Researcher: The target is a phosphate propanoyltransferase from the Parcubacteria group, possibly just one domain of it. The site is a patch of strands and loops mixing charged and hydrophobic side chains, and the binder is a nanobody.

Target: MSKIIIEISARHAHLSKADFEAVFGKGAELTMLRRLSQPHSYAANEVVDLKTSKDELKNVRILGPLKDRTQVEISKTDSYYLGIPALTRESGNLDGTPGLTIIGPKGEVKIRSGVILAHRHIHASPADAKKYKVKRGQLVSVKFHGPRGVKFYNVLVRVDKKFSWRMQIDTDEANAAGIDEEHNVGEVIVA

Starting nanobody: EVQLVESGGGLVQAGGSLRLSCAASGFRFRIRDMYWYRQAPGKEREWVAAILVDGGTYYADSVKGRFTISRDNSKNTVYLQMNSLKPEDTAVYYCNVHRGYLHSDGYSYWGQGTQVTVSS

Predicted structure:
Amino acid sequence: MSKIIIEISARHAHLSKADFEAVFGKGAELTMLRRLSQPHSYAANEVVDLKTSKDELKNVRILGPLKDRTQVEISKTDSYYLGIPALTRESGNLDGTPGLTIIGPKGEVKIRSGVILAHRHIHASPADAKKYKVKRGQLVSVKFHGPRGVKFYNVLVRVDKKFSWRMQIDTDEANAAGIDEEHNVGEVIVA
Amino acid sequence: EVQLVESGGGLVQAGGSLRLSCAASGFRFRIRDMYWYRQAPGKEREWVAAILVDGGTYYADSVKGRFTISRDNSKNTVYLQMNSLKPEDTAVYYCNVHRGYLHSDGYSYWGQGTQVTVSS
């Protein structure tokens, strides 16, 4: 069985260039706060607020670089708070998902879609996929041992040459399992 | 308390080499990804290199092929071997670790930095 570090991906946003400029001003650029374990990606210094008719989440982190289409990732708990549907989707699969209003220091933009619960997934390089005997699009299980330990079913394997070997879950999933920064190693089970 | 102490900086002529070290304490080094950044005067801090827990290494395009990041888990130390140095590499170099969630709920820790100056 292969081991994997399980990372907790709190609510965050990926913005398109157009949406970023709408909320931060024309010609604005993201600035890097820190690089992430997926080294093509970074946490930006910039944050946004997320608003619905029911409520508002403040200071939501933007991840860079900018994307072609704005995507907002929240937990099920967040969806209840905001009063919007919680649709589980793979990153990039945004059609038919709810929208909301994104607020920055220089303006706001209403997106018609793009809010998801991210499907729990493993990032793998092609080399990782070969080493650990997994394939793009495969669903695997990941077992976490501990006082609240779980077996996560339906973990989606994503493969790209720029990925590092990590699993990502949301905060609801982490809390259910008792996963934190010190206790975050799972075992991959390939059926 | 997390401590990161960089050393090994100095003045070097273009084309030369330096090896930076970062001694880490106050956290479980073996289970953390480690990063090098640099900041030139009047410029924003920029990422230079990463070394992940599993040994994977990644570099900014501006240093790829010239710099090598490595780690020694027995000494809680990260290294940056810098070869073929250019005046554009002149900066304060910082080692970095992040603790906590992927985003805003964690803490980034930085060392005091070590100055690298490359003369033409």
């Amino acid at each position: 069985m292969s081991k994997i570090i399980i990372e907790i991906s709190a609510r965050h946003a990926h913005l398109s260039k157009a949406d970023f400029e709408a909320v931060f001003g024309k010609g604005a650029e993201l600035t890097m706060l820190r690089r992430l374990s997926q080294p093509h990606s970074y946490a930006a210094n910039e944050v946004v607020d997320l608003k619905t008719s029911k409520d508002e989440l403040k200071n939501v982190r933007i991840l860079g670089p900018l994307k072609d289409r704005t995507q907002v990732e929240i937990s099920k708990t967040d969806s209840y708070y905001l009063g919007i549907p919680a649709l589980t989707r793979e990153s990039g699969n945004l059609d038919g998902t709810p929208g909301l209003t994104i607020i920055g220091p220089k303006g706001e933009v209403k997106i018609r879609s793009g809010v998801i619960l991210a499907h729990r997934h493993i990032h793998a390089s092609p080399a990782d996929a070969k080493k650990y005997k997994v394939k793009r699009g495969q669903l695997v299980s990941v077992k976490f041992h501990g006082p609240r330990g779980v077996k996560f079913y339906n973990v989606l394997v994503r493969v790209d040459k720029k990925f590092s070997w990590r699993m990502q879950i949301d905060t609801d999933e982490a809390n259910a399992a008792g996963i934190d920064e010190e206790h975050n190693v799972g075992e991959v089970i390939v059926a | 308390e997390v401590q990161l102490v960089e050393s090994g900086g100095g003045l070097v002529q273009a084309g030369g080499s330096l090896r930076l070290s970062c001694a880490a304490s106050g956290f479980r080094f073996r289970i953390r990804d480690m990063y090098w950044y640099r900041q030139a005067p009047g410029k924003e801090r920029e990422w230079v290199a990463a070394i992940l827990v599993d040994g994977g290494t990644y570099y900014a395009d501006s240093v790829k092929g010239r710099f090598t990041i490595s780690r020694d888990n027995s000494k809680n130390t990260v290294y940056l071997q810098m070869n073929s140095l250019k005046p554009e590499d002149t900066a304060v170099y910082y080692c970095n670790v992040h603790r906590g969630y992927l985003h805003s709920d964690g803490y980034s820790y930085w060392g005091q930095g070590t100055q690298v100056t490359v003369s033409s």

Modeller: All structures and binding effects here are computed, not measured. Numbering is sequential along each chain, with no antibody scheme.

Researcher: Each step modifies the baseline, the best design so far. Estimate how D33E, L52Y, Y101G and S108G together affect binding.

Modeller: They likely impair it severely. Originally, D33 in CDR1 forms a salt bridge with target R166, and Y101 in CDR3 rests on target I8 and T171. Glycine removes that ring, but the variant has no reliable pose, so the cause is uncertain.

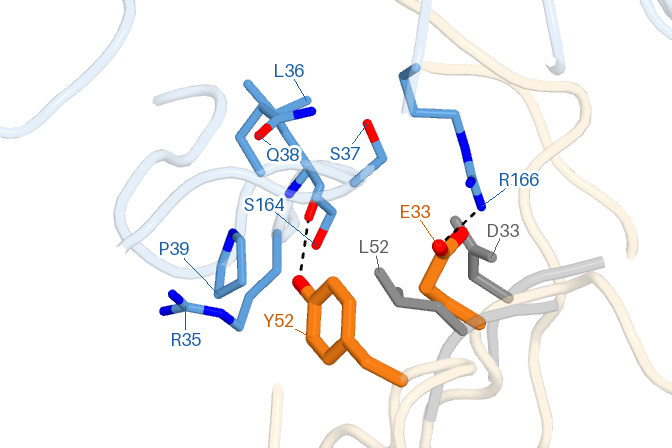
L52Y and D33E near target S37, S164 and R166, with old side chains gray, new ones orange and target residues blue. Throughout, dashed lines are the polar contacts of just the one model drawn; some don't hold up in repeat predictions, and the text doesn't count them.

Researcher: Does binding get better or worse with I31M, Y58D, R99Q and L102N?

Modeller: Worse, most likely. Q99 in CDR3 hydrogen-bonds to target E182 but gives up arginine's salt bridges to E181 and E182. D58 in CDR2 loses the ring's packing on target P39, and N102's new hydrogen bonds to target E7 and Q168 apparently don't compensate.

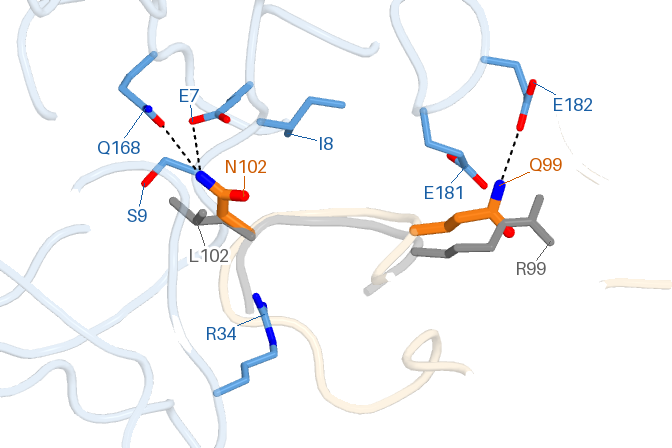
L102N and R99Q with target E7, Q168, E181 and E182.

Researcher: Do V53P, H98Y and S108N strengthen or weaken the complex?

Modeller: They weaken it greatly in the prediction. In the baseline, V53 in CDR2 touches target I5, and H98 in CDR3 hydrogen-bonds to target R34. The variant finds no convincing placement, so contacts can't show why.

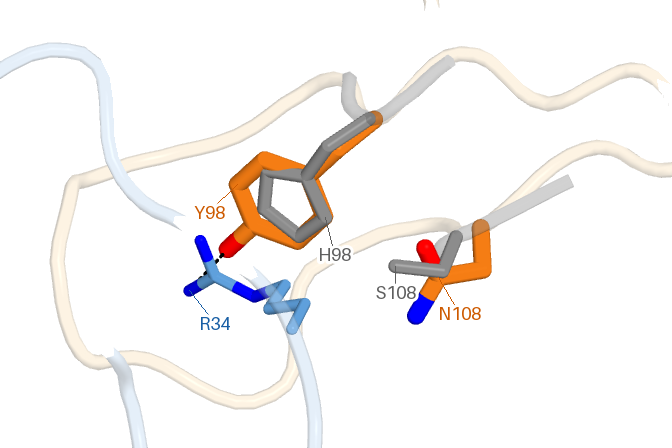
H98Y and S108N beside target R34.

Researcher: Which way, if any, do R32L, R99N, L102Y and S108G move binding?

Modeller: Sharply downward, as modelled, without a dependable pose. Both replaced arginines pair with target E181 and E182, so losing their charge may matter. So may enlarging L102, whose backbone bonds to that of target I8.

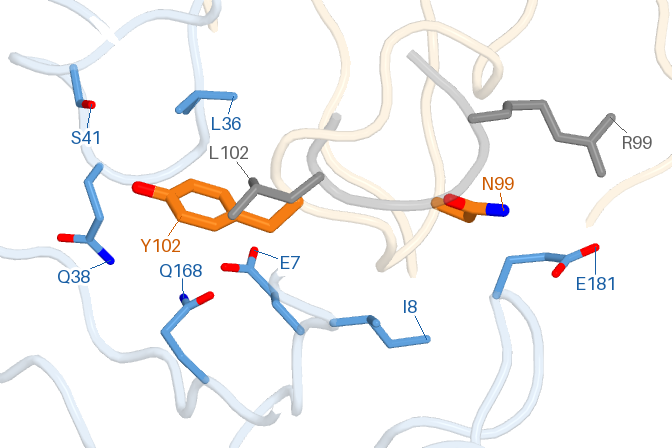
L102Y and R99N with target E7, I8, Q168 and E181.

Researcher: Is the variant with Y35F, Y58F, Y101R and S104G a stronger binder?

Modeller: Yes, it's predicted to be stronger, and becomes the baseline. Binder F35 in CDR1 loses a hydrogen bond to the backbone of target L36 but packs against that residue. F58 adds target S164 to its P39 contact, and R101 lies on target I8 and T171, as tyrosine does. Better packing may explain the gain, though no change is isolated.

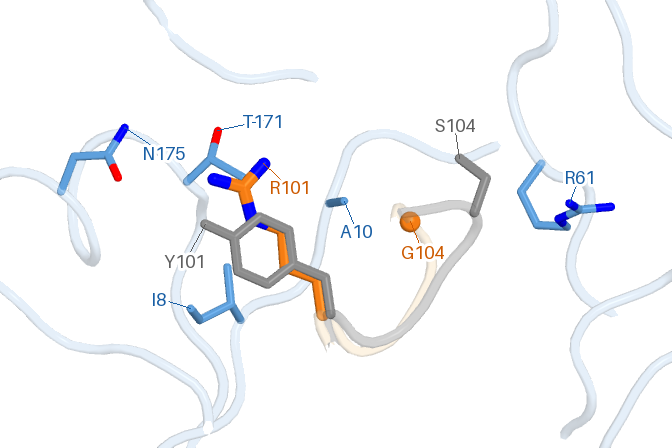
Y101R and S104G near target I8, A10 and T171.

Researcher: Estimate the effect of G56K and R99Y.

Modeller: They likely improve binding, and both carry forward. K56 gives CDR2 a hydrogen bond to the backbone of target F163, where glycine makes no lasting contact. Y99 trades salt bridges for packing on target E181, so this position apparently needn't be positive.

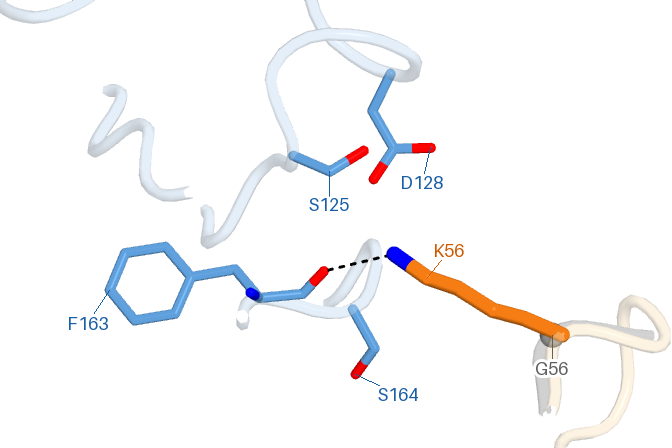
G56K near target D128, F163 and S164.

Researcher: Is binding better or worse with G100K, L102Y and H103Y?

Modeller: Worse, most likely. K100 engages target E181, but Y102 loses leucine's backbone bond to target I8 and its packing on E7, I8 and Q168. Y103 leaves histidine's spot on target S9, H12, R61 and L63. The added bulk may displace the CDR3 tip.

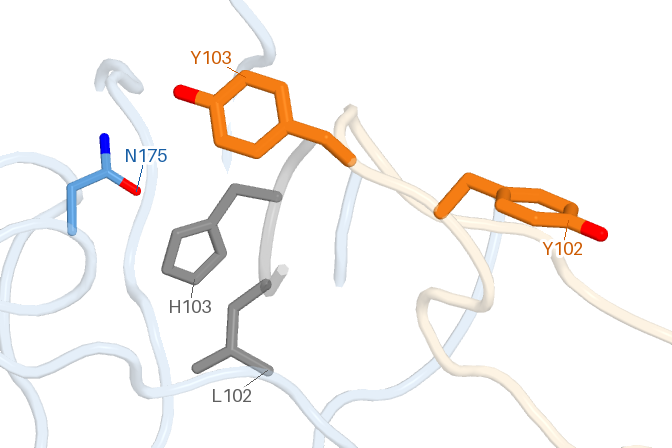
H103Y and L102Y near target N175, with the old binder laid onto the new pose.

Researcher: Do H98Y and H103Y strengthen or weaken the complex?

Modeller: Neither, by prediction, so the baseline stays. Y98 keeps histidine's contacts with target R34. Y103 loses the hydrogen bond to target S9 but keeps the packing and adds L36. Tyrosine evidently fits here, casting suspicion on L102Y or G100K in the previous step.

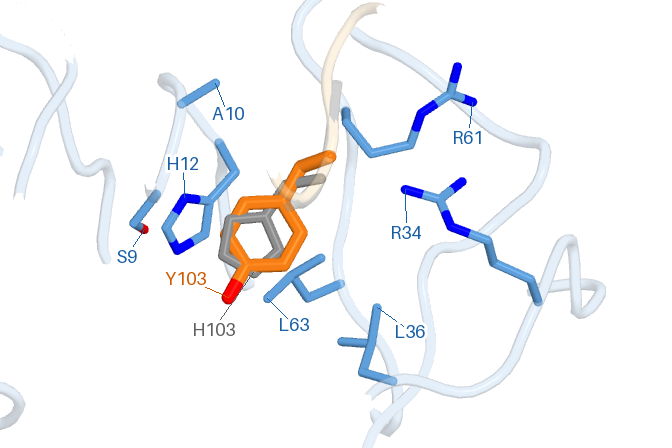
H103Y among target S9, H12, L36, R61 and L63.

Researcher: Where do I31T, D33N, R101P and S108G move binding?

Modeller: Far downward in the model, with no trustworthy pose. N33 lacks the charge to pair with target R166, while P101 drops the long side chain lying on target I8, A10 and T171 and constrains the loop. Either could contribute.

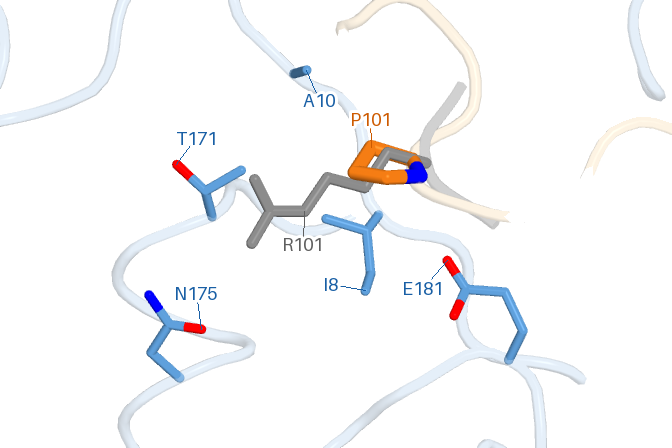
R101P near target I8, A10 and T171.

Researcher: Do R101L, G104A and S108D make a stronger binder?

Modeller: No, it should bind about as well, and isn't kept. L101 still covers target I8 and A10, though not T171, and A104's backbone bonds to target R34. Position 101 seems to need a packing surface more than a charge.

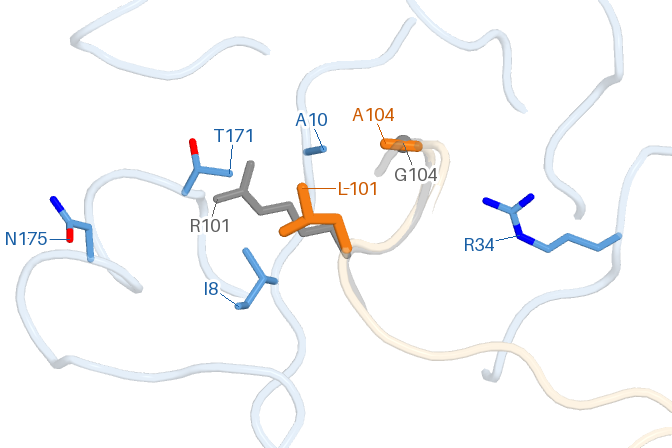
R101L and G104A with target I8, A10 and R34.

Researcher: Estimate what I31T and Y107N do.

Modeller: They likely maintain binding, leaving the baseline in place. Binder I31 and Y107 only graze target E181; T31 makes no lasting contact and N107 still grazes it. Both positions look peripheral.

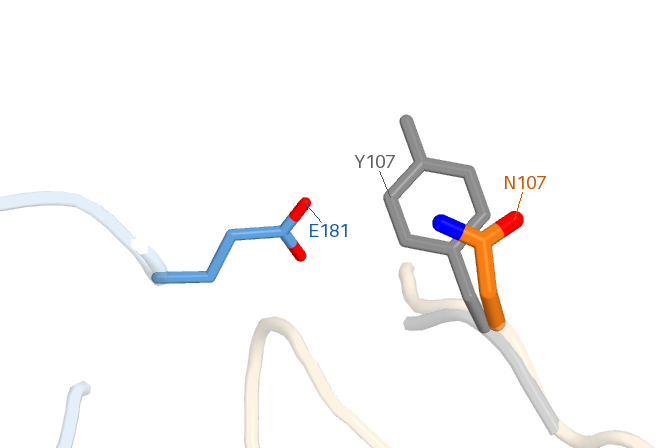
Y107N beside target E181.

Researcher: Better or worse with Y99E and G100N?

Modeller: Much worse, most likely. N100 gains contacts with target E7 and E181, but E99 sets an acid against E181, which plausibly repels it. Binder R28 and R32 also lose their hydrogen bonds to the target backbone at E182 and E181.

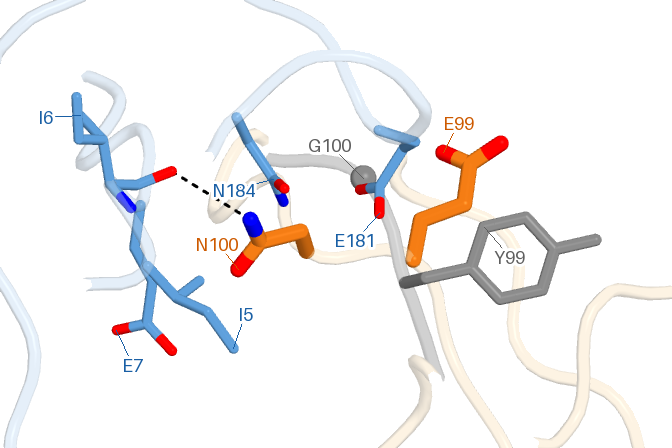
G100N and Y99E near target E7 and E181.

Researcher: Do L52R, V53R and L102I strengthen or weaken the complex?

Modeller: They're expected to weaken it. R52 in CDR2 gains hydrogen bonds to target S37 and S164, and R53 to target N184, while I102 keeps the backbone bond to target I8. However, R52 brings positive charge near target R166, and K56 loses its bond to target F163, which may outweigh the gains.

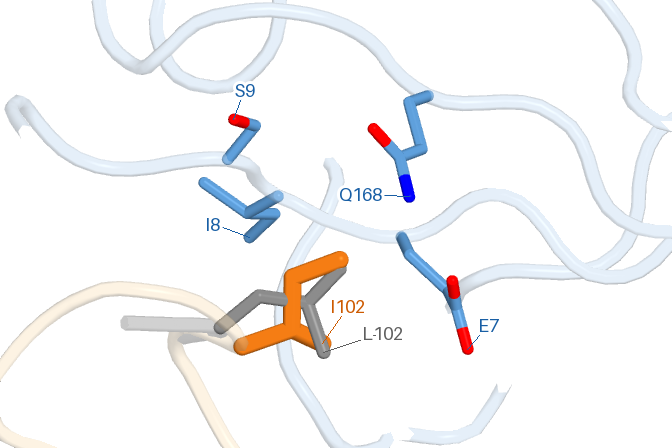
L102I with target E7, I8, S9 and Q168.

Researcher: Which way does binding go with V53P, K56G, Y99L and H103G?

Modeller: Downward, by prediction. All four lose contact: P53 with target I5, G56 with F163, L99 with E181, and G103 with the surface around S9 and H12. Smaller side chains probably leave the interface underfilled.

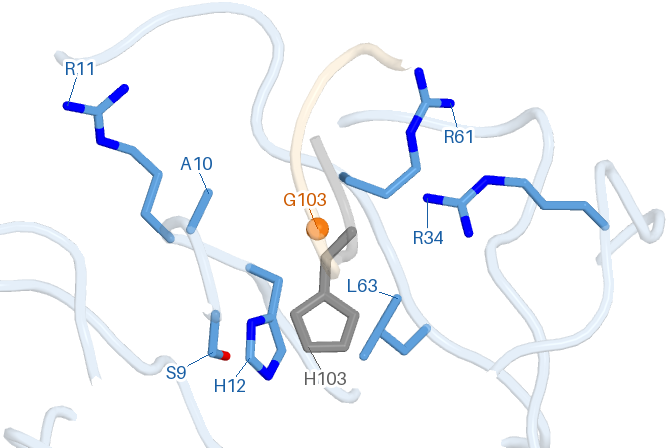
H103G near target S9, H12, R61 and L63.

Researcher: Is the L52I, H103Q and Y107Q variant stronger?

Modeller: Yes, it's modelled as stronger and becomes the baseline. I52 packs on target S37, P39 and S164, where leucine makes only glancing contact. Q103 keeps the hydrogen bond to target S9 and adds others to H12 and A10's backbone, suggesting its flexible amide suits this polar spot. Q107 sits clear of the target. The credit can't be divided.

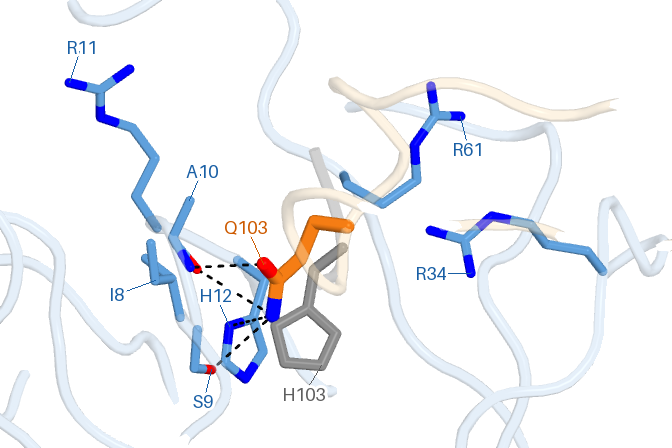
H103Q among target S9, A10, H12 and R61.

Researcher: Estimate the effect of I31P, I52W and L102V.

Modeller: They likely impair binding severely. W52 and V102 retain their predecessors' contacts, so these don't explain the drop. Binder R28 loses its backbone hydrogen bond to target E182, and R32 its salt bridge there, perhaps because P31 reshapes CDR1.

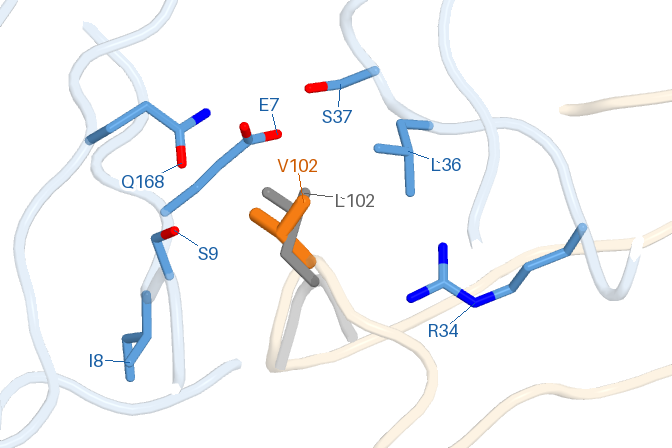
L102V with target I8, S9, R34 and L36.

Researcher: Does binding get better or worse with R28H and F35W?

Modeller: Far worse, most likely. H28, shorter and mostly neutral, loses arginine's salt bridge and hydrogen bond to target E182. Binder W35 still packs on target R35 and adds L36, but CDR2 loses packing on target P39 and W165, possibly through crowding.

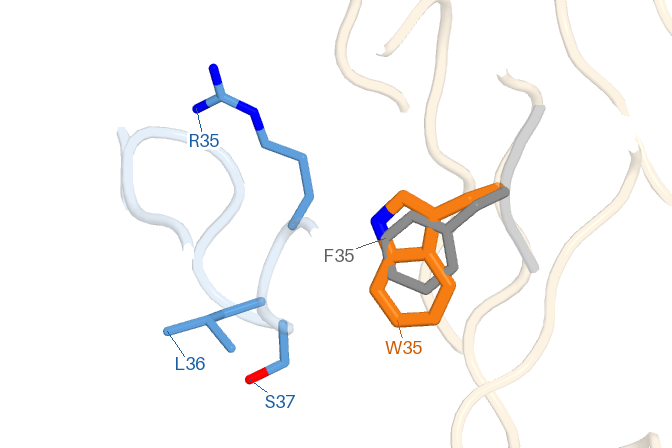
F35W beside target R35, L36 and S37.

Researcher: Do R32N, F35H and R101K strengthen or weaken the complex?

Modeller: They weaken it greatly, as computed. Binder N32 loses arginine's hold on target E181 and E182, and R28's salt bridge goes too. H35 and K101 keep their packing on the target, so I suspect CDR1's lost charge pairing most.

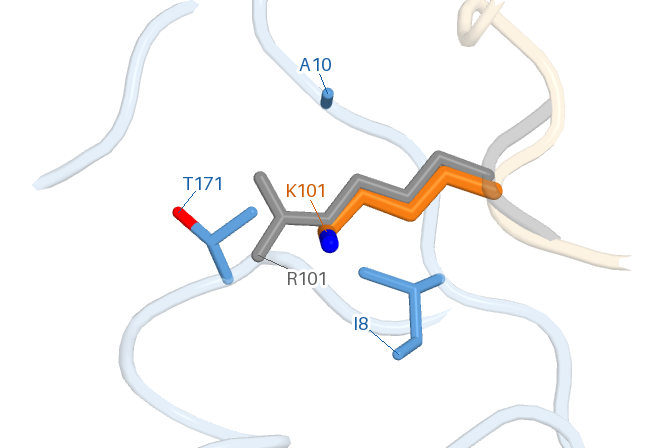
R101K with target I8, A10 and T171.

Researcher: Which design is best overall?

Modeller: The one carrying Y35F, L52I, G56K, Y58F, R99Y, Y101R, H103Q, S104G and Y107Q. It has a confident modelled interface and is predicted to bind far better than the start.

Final nanobody: EVQLVESGGGLVQAGGSLRLSCAASGFRFRIRDMFWYRQAPGKEREWVAAIIVDGKTFYADSVKGRFTISRDNSKNTVYLQMNSLKPEDTAVYYCNVHYGRLQGDGQSYWGQGTQVTVSS

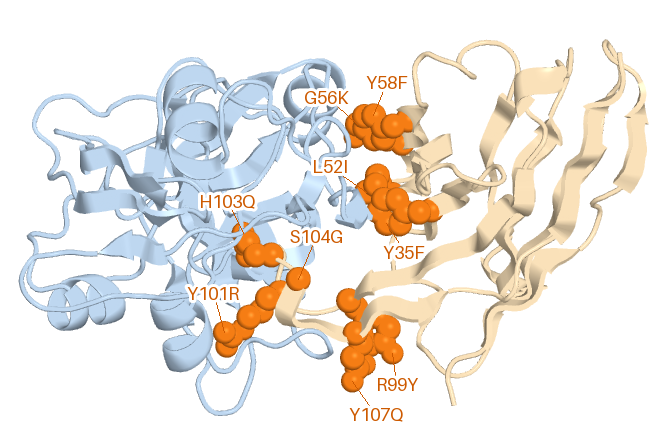
The final complex, target pale blue and binder pale orange, with changed side chains as orange spheres.

Researcher: What does this target want from a binder?

Modeller: In CDR1, the predictions favor arginines at 28 and 32 facing target E181 and E182, aspartate at 33 opposite target R166, and phenylalanine at 35 on target R35. In CDR2, they favor hydrophobic I52 and F58 around target P39, V53 on target I5, and K56, which finally pairs with target D128. Framework Y37 and W47 add packing around target R35.

In CDR3, they favor a hydrogen-bonding ring at 98 against target R34, tyrosine at 99 on target E181, and a sizeable side chain at 101 over target I8. Leucine stays at 102, its backbone bonded to I8, and glutamine at 103 bonds to target S9 and H12.

They disfavor removing the CDR1 arginines, an acid at 99, arginine or large rings at 52, tyrosine at 102, and glycine at 101 or 103. These changes all come in combinations, so each warning is an inference.